Scientist: The target is a DUF7674 domain-containing protein from Pirellulaceae: MIDRAEMMQAIVSSCPAFAADYDAFVAEWKDESEIPYYLALGGFAQYVISLLETADRLRLQAAFEMIERLHIEGDKYVREAATTGILESLQNTSLHSQTKPDQFLEFLRPVSLRYWRKLEEFWEKGTIITDD

The starting antibody Fv, numbered sequentially along each chain, is: VH: QVQLTESGPGLVAPSQSLSITCTVSGFSLTSYDVHWVRQPPGKGLEWLVVIHYNGNKDYNSALKSRLSISKDNSKSQVFLKMNSLQTDDTAMYYCARGETFDYWGQGTTLTVSS VL: DIELTQSPATLSVTPGDSVSLSCRASQSVIEFLHWYQQKSHESPRLLIKYIKYRDSGIPSRFSGSGSGTDFTLSINSVETEDFGMYFCQQSRFNALTFGGGTKLEIK

Here is the predicted structure of the unmutated complex.
């Protein structure tokens, strides 16, 4: 079970090219006992979008395998953060310049794809997202 | 060192257009979003529009038809235009940096009066 | 749009009192809630970002708490320089929105 204290290190371990960005973020927040996890996840979402911009398919596959692990192995906080922190950010068209959220569909693993669709329904109809 | 400064016309007649400029220093417009926020006299704050570091824009939907925003990264300037002014557009207009609005300009007053 | 409801509208206190200002969101804003102070004839000033993180230079008597839809700004032992308006603001949803404000005034 991945908890909030382990979540970001698990991400960096699976996505080592994100490490420099994450280390810079941690340094910015060095005086706090706890980093703002949703802001850190926004940084990871920007990293994942950059992989789409450069067509880095191997790193995209690794990123979405990690996102799938967060949905499967995460505690309640981490599972929600994977959906509303990562997937919601990836759906945010304001973060995309030359890319579109639908380009991620081919990389989403089964559990993450279900929550991706629940997010689409939330934005379209207001349907509250429930844990499966 | 981080500074934002608004400049604008002060007094404008109804139905005319507002053009105001936010000049920034101490940071790059390619690294930070810049927002416009207004405050009518004695009232609260209303968010208007953002131009993102990447050039994407998001508007307050109630005002979108009257607003345009652009920037010149090399001149460190952000430009706001608002058309079809009415008296209830009278307010202090601020530019502010980032999602957290960690730096604000001093504001520029717009009075819309005949 | 997400409505932020601040209460009370006005707090009249003596310096040294401790106070709590409430901000309620019409939908969950997760952790994307920020607090500002505005003194008479000044621009707003960021106090607290992301619910609980004080901006640089903000005194430790200011603290933030809450989650989701219910948020609190606390001022422990109000000082005379603290009188003014306080606004919350959410940055999860477009359009970004501010609360209506709480005025902190001397009794």

Colleague: All structures and binding outcomes here are computed, not confirmed by measurement.

Scientist: The first candidate is light-chain Y53F. The tyrosine lies against target W29, E32 and P36 and hydrogen-bonds to E34's backbone. Does the change leave binding intact?

Colleague: Yes, and it improves predicted binding, so this becomes the baseline. Phenylalanine loses the hydrogen bond but contacts target W29, E34, I35 and P36. Light-chain E31 and Y50 gain packing against target Y77 and P36, respectively, which may compensate.

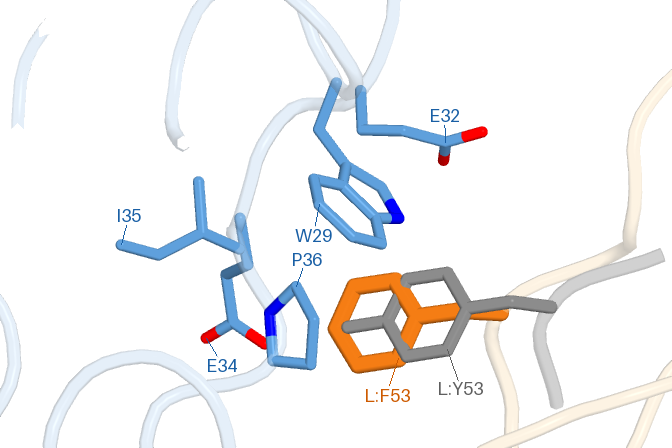
Light-chain Y53F, old side chain gray and new orange, with target W29, E34, I35 and P36 in blue. Dashes in these pictures mark polar contacts in a single prediction; the text counts only contacts that most of the models share.

Scientist: Light-chain E31 rests against target Y38 and Y77, hydrogen-bonding to the latter. How would you describe the impact of E31I?

Colleague: Strongly negative, by prediction. No reliable pose emerges. Isoleucine cannot make that hydrogen bond, which may matter in this particular background.

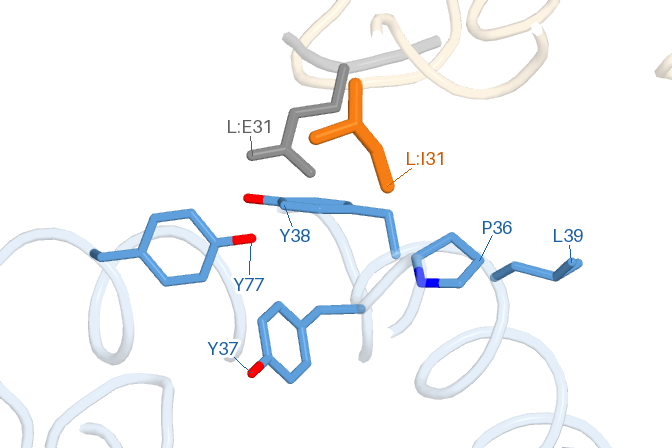
Light-chain E31I, overlaid on the earlier pose, with target Y38 and Y77.

Scientist: Next come heavy-chain Y53K and light-chain Y50F and D55N. The heavy-chain tyrosine grazes target Q46 and L95, the light-chain tyrosine meets target P36 and L39, and the aspartate has no lasting contact. Improvement or liability?

Colleague: A predicted improvement, and all three carry forward. The lysine hydrogen-bonds to target Q46, the phenylalanine adds target Y38 to the existing contacts, and the asparagine stays unengaged. Either new contact could help, but no change is isolated.

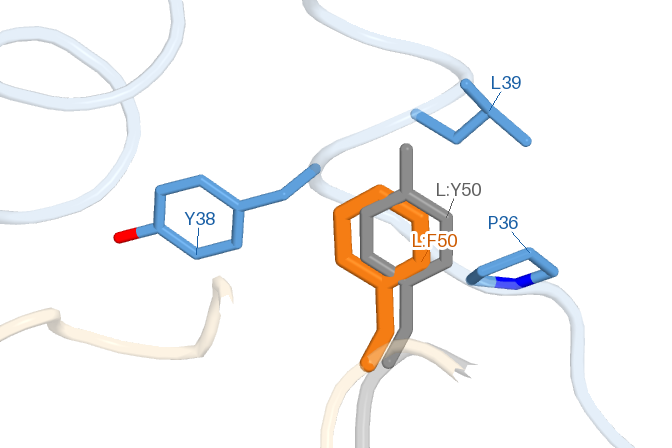
Light-chain Y50F with target P36, Y38 and L39.

Scientist: Now take light-chain E31I, F50Y and F53Y. The glutamate engages target Y38 and Y77, while the phenylalanines cover target W29, E34 to P36, Y38 and L39. Does this improve binding?

Colleague: Yes, the predictions say so, and this becomes the baseline. Light-chain I31 touches target Y38, and light-chain Y50 keeps only target L39. Light-chain Y53 recovers its original contacts, including the backbone hydrogen bond. Light-chain I30 and F32 lose their packing against target T84 and Y38, respectively. These contacts don't explain the gain, but the effect of E31I apparently depends on the surrounding sequence.

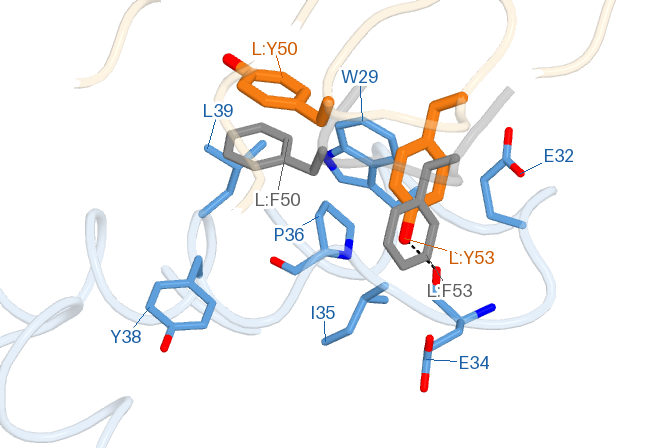
Light-chain F53Y and F50Y with target W29, E34, P36 and L39.

Scientist: Heavy-chain N54 hydrogen-bonds to the backbone of target S94. Does N54D leave binding intact?

Colleague: No, it severely impairs predicted binding. Aspartate only brushes target S97, and heavy-chain N56 also loses its bond to target S94. Asparagine's side chain can donate a hydrogen bond and charged aspartate's cannot, which probably unsettles this loop.

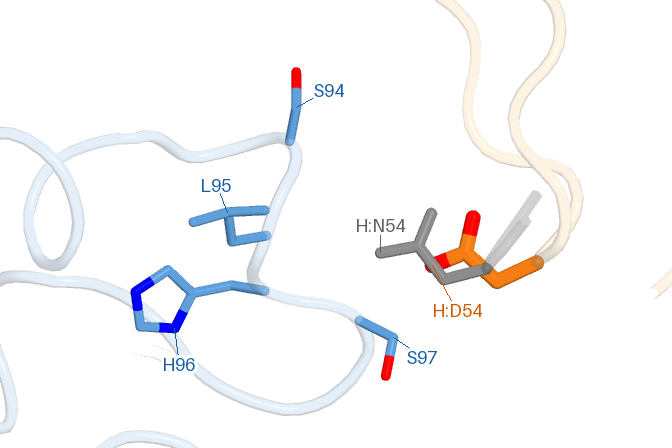
Heavy-chain N54D with target S94 to S97.

Scientist: Heavy-chain N56 bonds to the target backbone at S94 and H96. Light-chain Q27 skims target F122, and light-chain R92 forms a salt bridge with target E88. What is the combined impact of N56Q, Q27M and R92N?

Colleague: Sharply negative, the predictions suggest. Glutamine keeps both bonds and adds others to target T93, methionine settles against target F122, and heavy-chain N54 gains a bond to target H96's backbone. Yet light-chain N92 hardly reaches target E88. The lost salt bridge may outweigh those additions, though any of the changes could contribute.

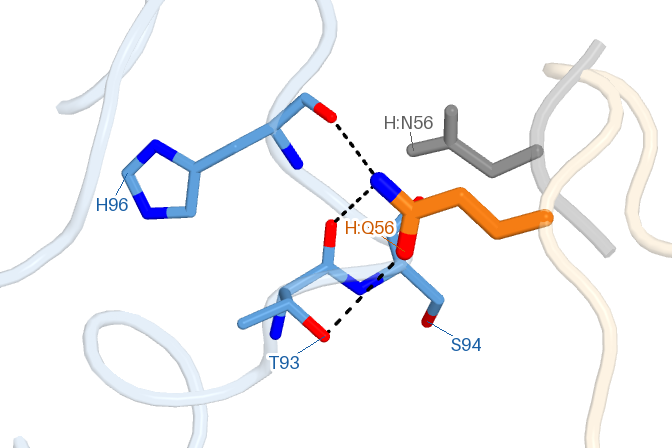
Heavy-chain N56Q with target T93, S94 and H96.

Scientist: Consider heavy-chain N54S with light-chain I31F and Y53F. The old residues contact, respectively, target S94, Y38 and the patch around W29. Do these changes help, or are they a liability?

Colleague: They're a major predicted liability, with no dependable pose to inspect. Serine may be too short or phenylalanine too bulky at light-chain 31. Y53F is favored alone in the starting design, but that need not hold here.

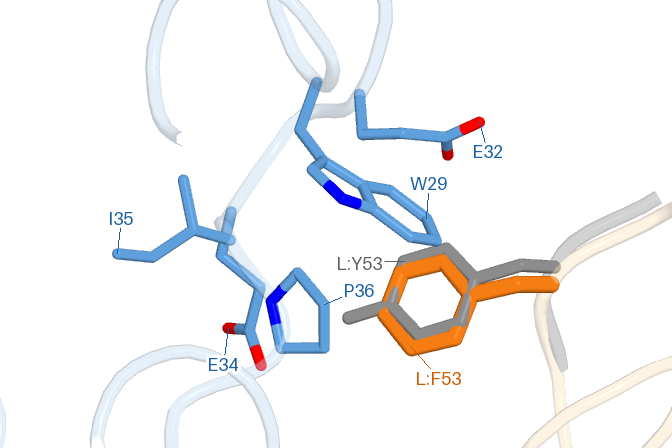
Light-chain Y53F with target W29, E32, E34 and P36.

Scientist: Heavy-chain N54 and D58 both hydrogen-bond to target S94, and light-chain I30 sits against target Y38. Do N54T, D58Y and I30F together improve binding?

Colleague: No, modelled binding is far worse, and the antibody's placement is uncertain. Replacing two polar partners of target S94 plausibly disrupts that network, and the added rings may not fit.

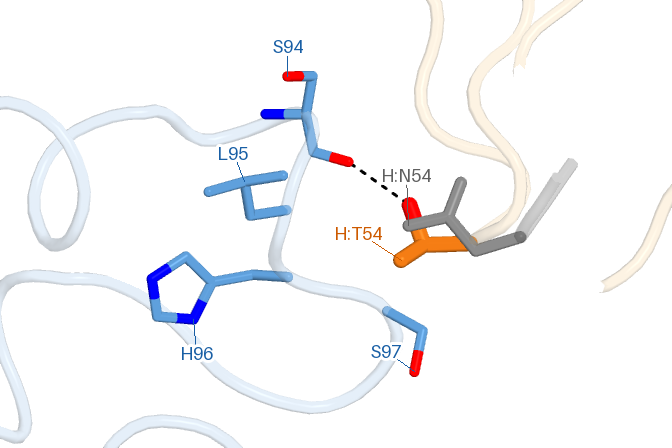
Heavy-chain N54T with target S94 to S97.

Scientist: Another candidate combines heavy-chain N54V with light-chain K52H and Y53F. The asparagine bonds to target S94, while the lysine pairs with target E34's charge and the tyrosine bonds to its backbone. Does binding survive intact?

Colleague: No, it is expected to suffer greatly. Valine only grazes target S97, and histidine scarcely meets target E34. Phenylalanine keeps the ring's packing without the hydrogen bond. Heavy-chain N56 gains packing against target S94, as does light-chain Y50 against target W29, but that seemingly cannot replace the polar contacts.

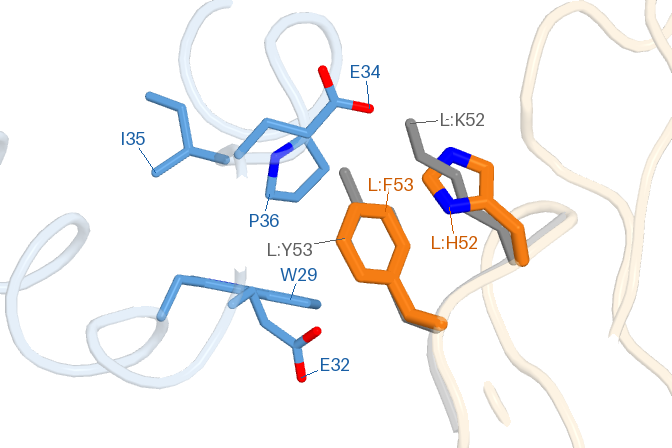
Light-chain Y53F and K52H with target W29, E34 and P36.

Scientist: In the baseline, heavy-chain K53 now just brushes target Q46. Light-chain I31 meets target Y38, and light-chain Y53 covers the target's W29 patch. How would you describe heavy-chain K53T with light-chain I31T and Y53R?

Colleague: Very negative for computed binding, without a trustworthy pose. Trading an aliphatic side chain and an aromatic ring for more polar groups may suit the target's aromatic surfaces poorly.

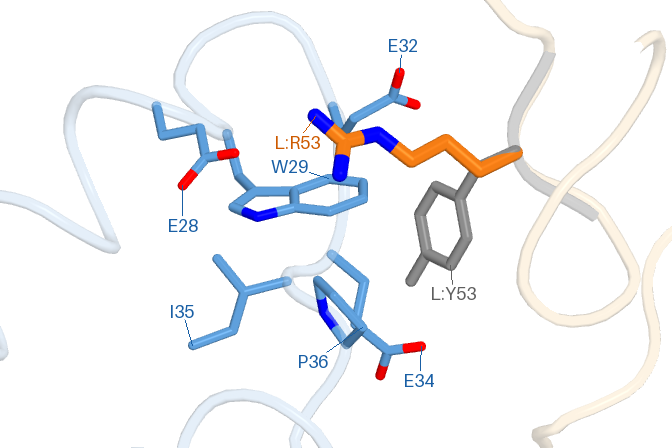
Light-chain Y53R, overlaid on the earlier pose, with target W29, E32, E34 and P36.

Scientist: Light-chain F32 makes only glancing contact with target Y38 and L39. Does F32N improve binding, or is it a liability?

Colleague: It's a predicted liability. Asparagine makes no sustained contact, although light-chain I30 regains target T84. Direct contacts explain little here; perhaps the ring supports its loop's shape.

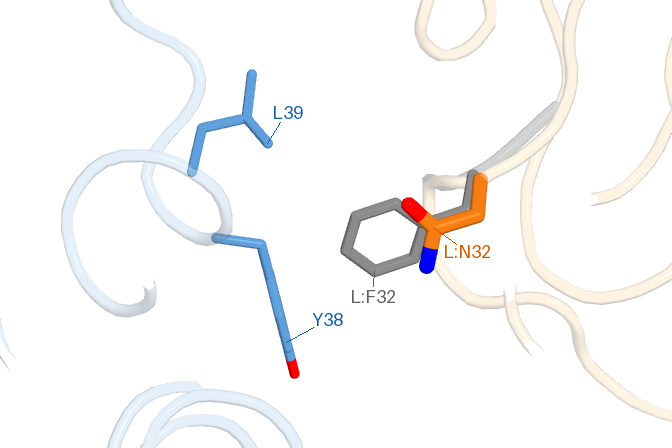
Light-chain F32N with target Y38 and L39.

Scientist: Heavy-chain H52 leans on target S94, whose backbone bonds to heavy-chain N54, and light-chain I30 touches target Y38. Do H52Y, N54D and I30L improve binding?

Colleague: No, predicted binding is much worse. Leucine reaches target Y38 and T84, but tyrosine disengages, aspartate merely skims target S94, and heavy-chain N56 loses both backbone bonds. N54D is damaging alone, so it probably contributes.

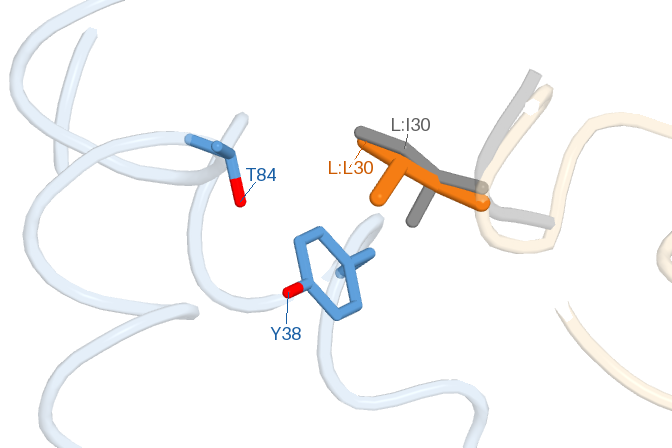
Light-chain I30L with target Y38 and T84.

Scientist: Take light-chain F32W, R92G and F93L. The old residues respectively brush target Y38 and L39, pair with E88, and rest against F122 and W123. Does this leave binding intact?

Colleague: No, computed binding falls steeply, and no convincing pose emerges. Glycine cannot form the salt bridge and may loosen the loop, though the other changes could also matter.

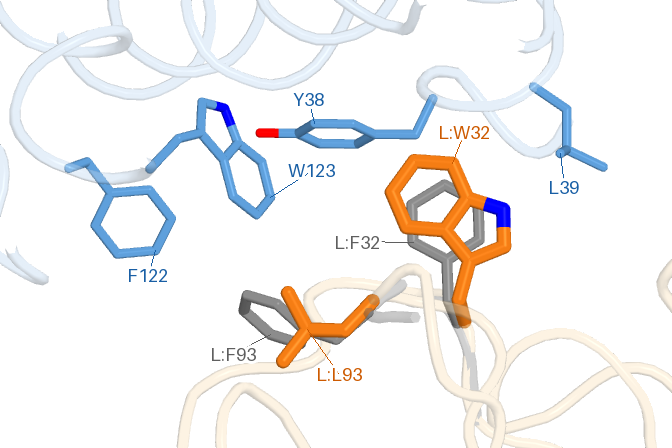
Light-chain F93L and F32W, overlaid on the earlier pose, with target Y38, L39, F122 and W123.

Scientist: What about the impact of heavy-chain N56W with light-chain K49I and Y50I? The asparagine bonds to target S94 and H96, the framework lysine grazes target W29, and the tyrosine contacts target L39.

Colleague: Strongly negative, as modelled, with the pose unresolved. Tryptophan is unlikely to reproduce a small amide's paired bonds, and isoleucine may substitute poorly for the tyrosine ring.

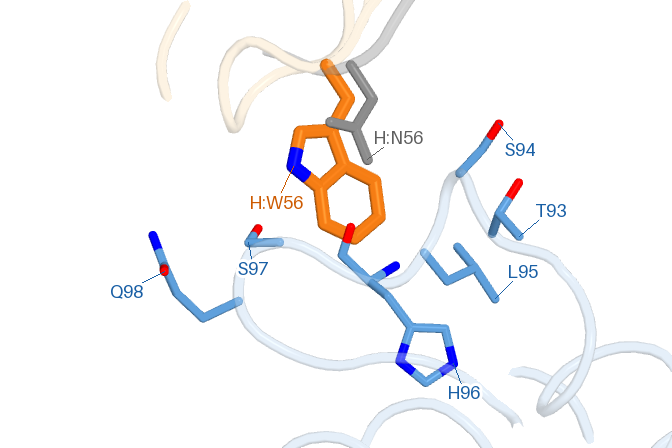
Heavy-chain N56W, overlaid on the earlier pose, with target T93 to Q98.

Scientist: Light-chain Q27A, I31L and F93L replace residues that respectively skim target F122, contact Y38, and lie against F122 and W123. Are they a help or a liability?

Colleague: A liability for predicted binding. Alanine makes no stable contact, light-chain L31 keeps target Y38, and light-chain L93 retains only target W123. Losing target F122 is a plausible cause.

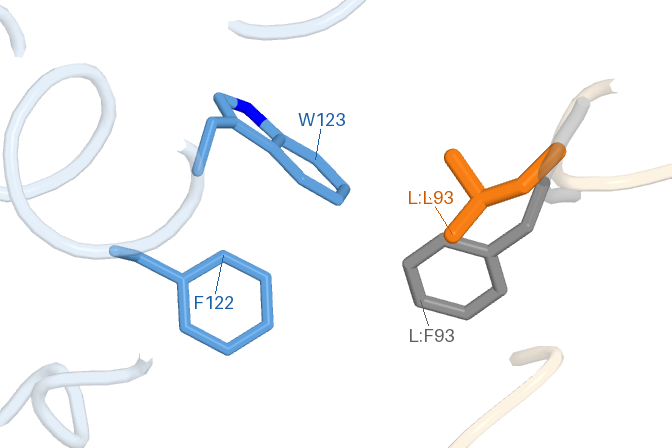
Light-chain F93L with target F122 and W123.

Scientist: Which candidate is best overall?

Colleague: The fourth, with a confidently modelled interface and far better predicted binding than the start. It retains heavy-chain Y53K and light-chain E31I and D55N, whose individual contributions remain unresolved.

Its sequence is: VH: QVQLTESGPGLVAPSQSLSITCTVSGFSLTSYDVHWVRQPPGKGLEWLVVIHKNGNKDYNSALKSRLSISKDNSKSQVFLKMNSLQTDDTAMYYCARGETFDYWGQGTTLTVSS VL: DIELTQSPATLSVTPGDSVSLSCRASQSVIIFLHWYQQKSHESPRLLIKYIKYRNSGIPSRFSGSGSGTDFTLSINSVETEDFGMYFCQQSRFNALTFGGGTKLEIK

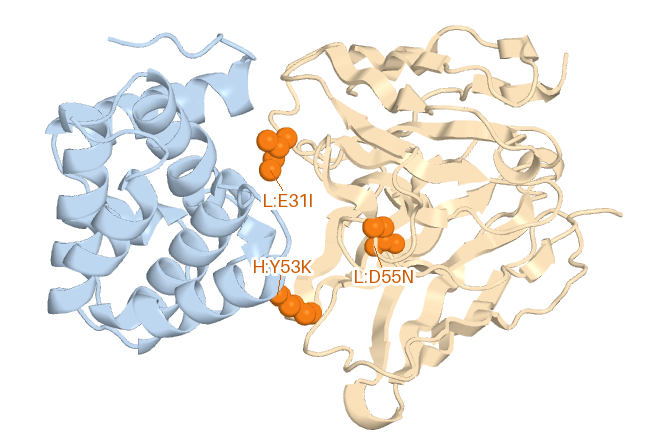
The final complex, target pale blue and binder pale orange, with side chains differing from the start as orange spheres.

Scientist: So what does this target want from a binder?

Colleague: The predictions favor a polar network around target S94 and H96, with asparagines at heavy-chain 54 and 56 flanked by heavy-chain H52 and D58. The clearest evidence concerns heavy-chain N54, where aspartate alone is costly and every candidate with a replacement fares far worse.

On the light chain, they favor positive K52 and R92 opposite target E34 and E88, and aromatic F93 against target F122 and W123, although that evidence comes from combined changes. Light-chain 50 and 53 appear to need rings for target W29, P36 and L39, with tyrosine or phenylalanine preferred according to context. Light-chain I30 and I31 cover target Y38, but I31 is favored only alongside other changes.

The predictions argue against disturbing the heavy-chain amides, trading salt bridges for extra contacts, or removing the light-chain F32 ring just because it makes little contact.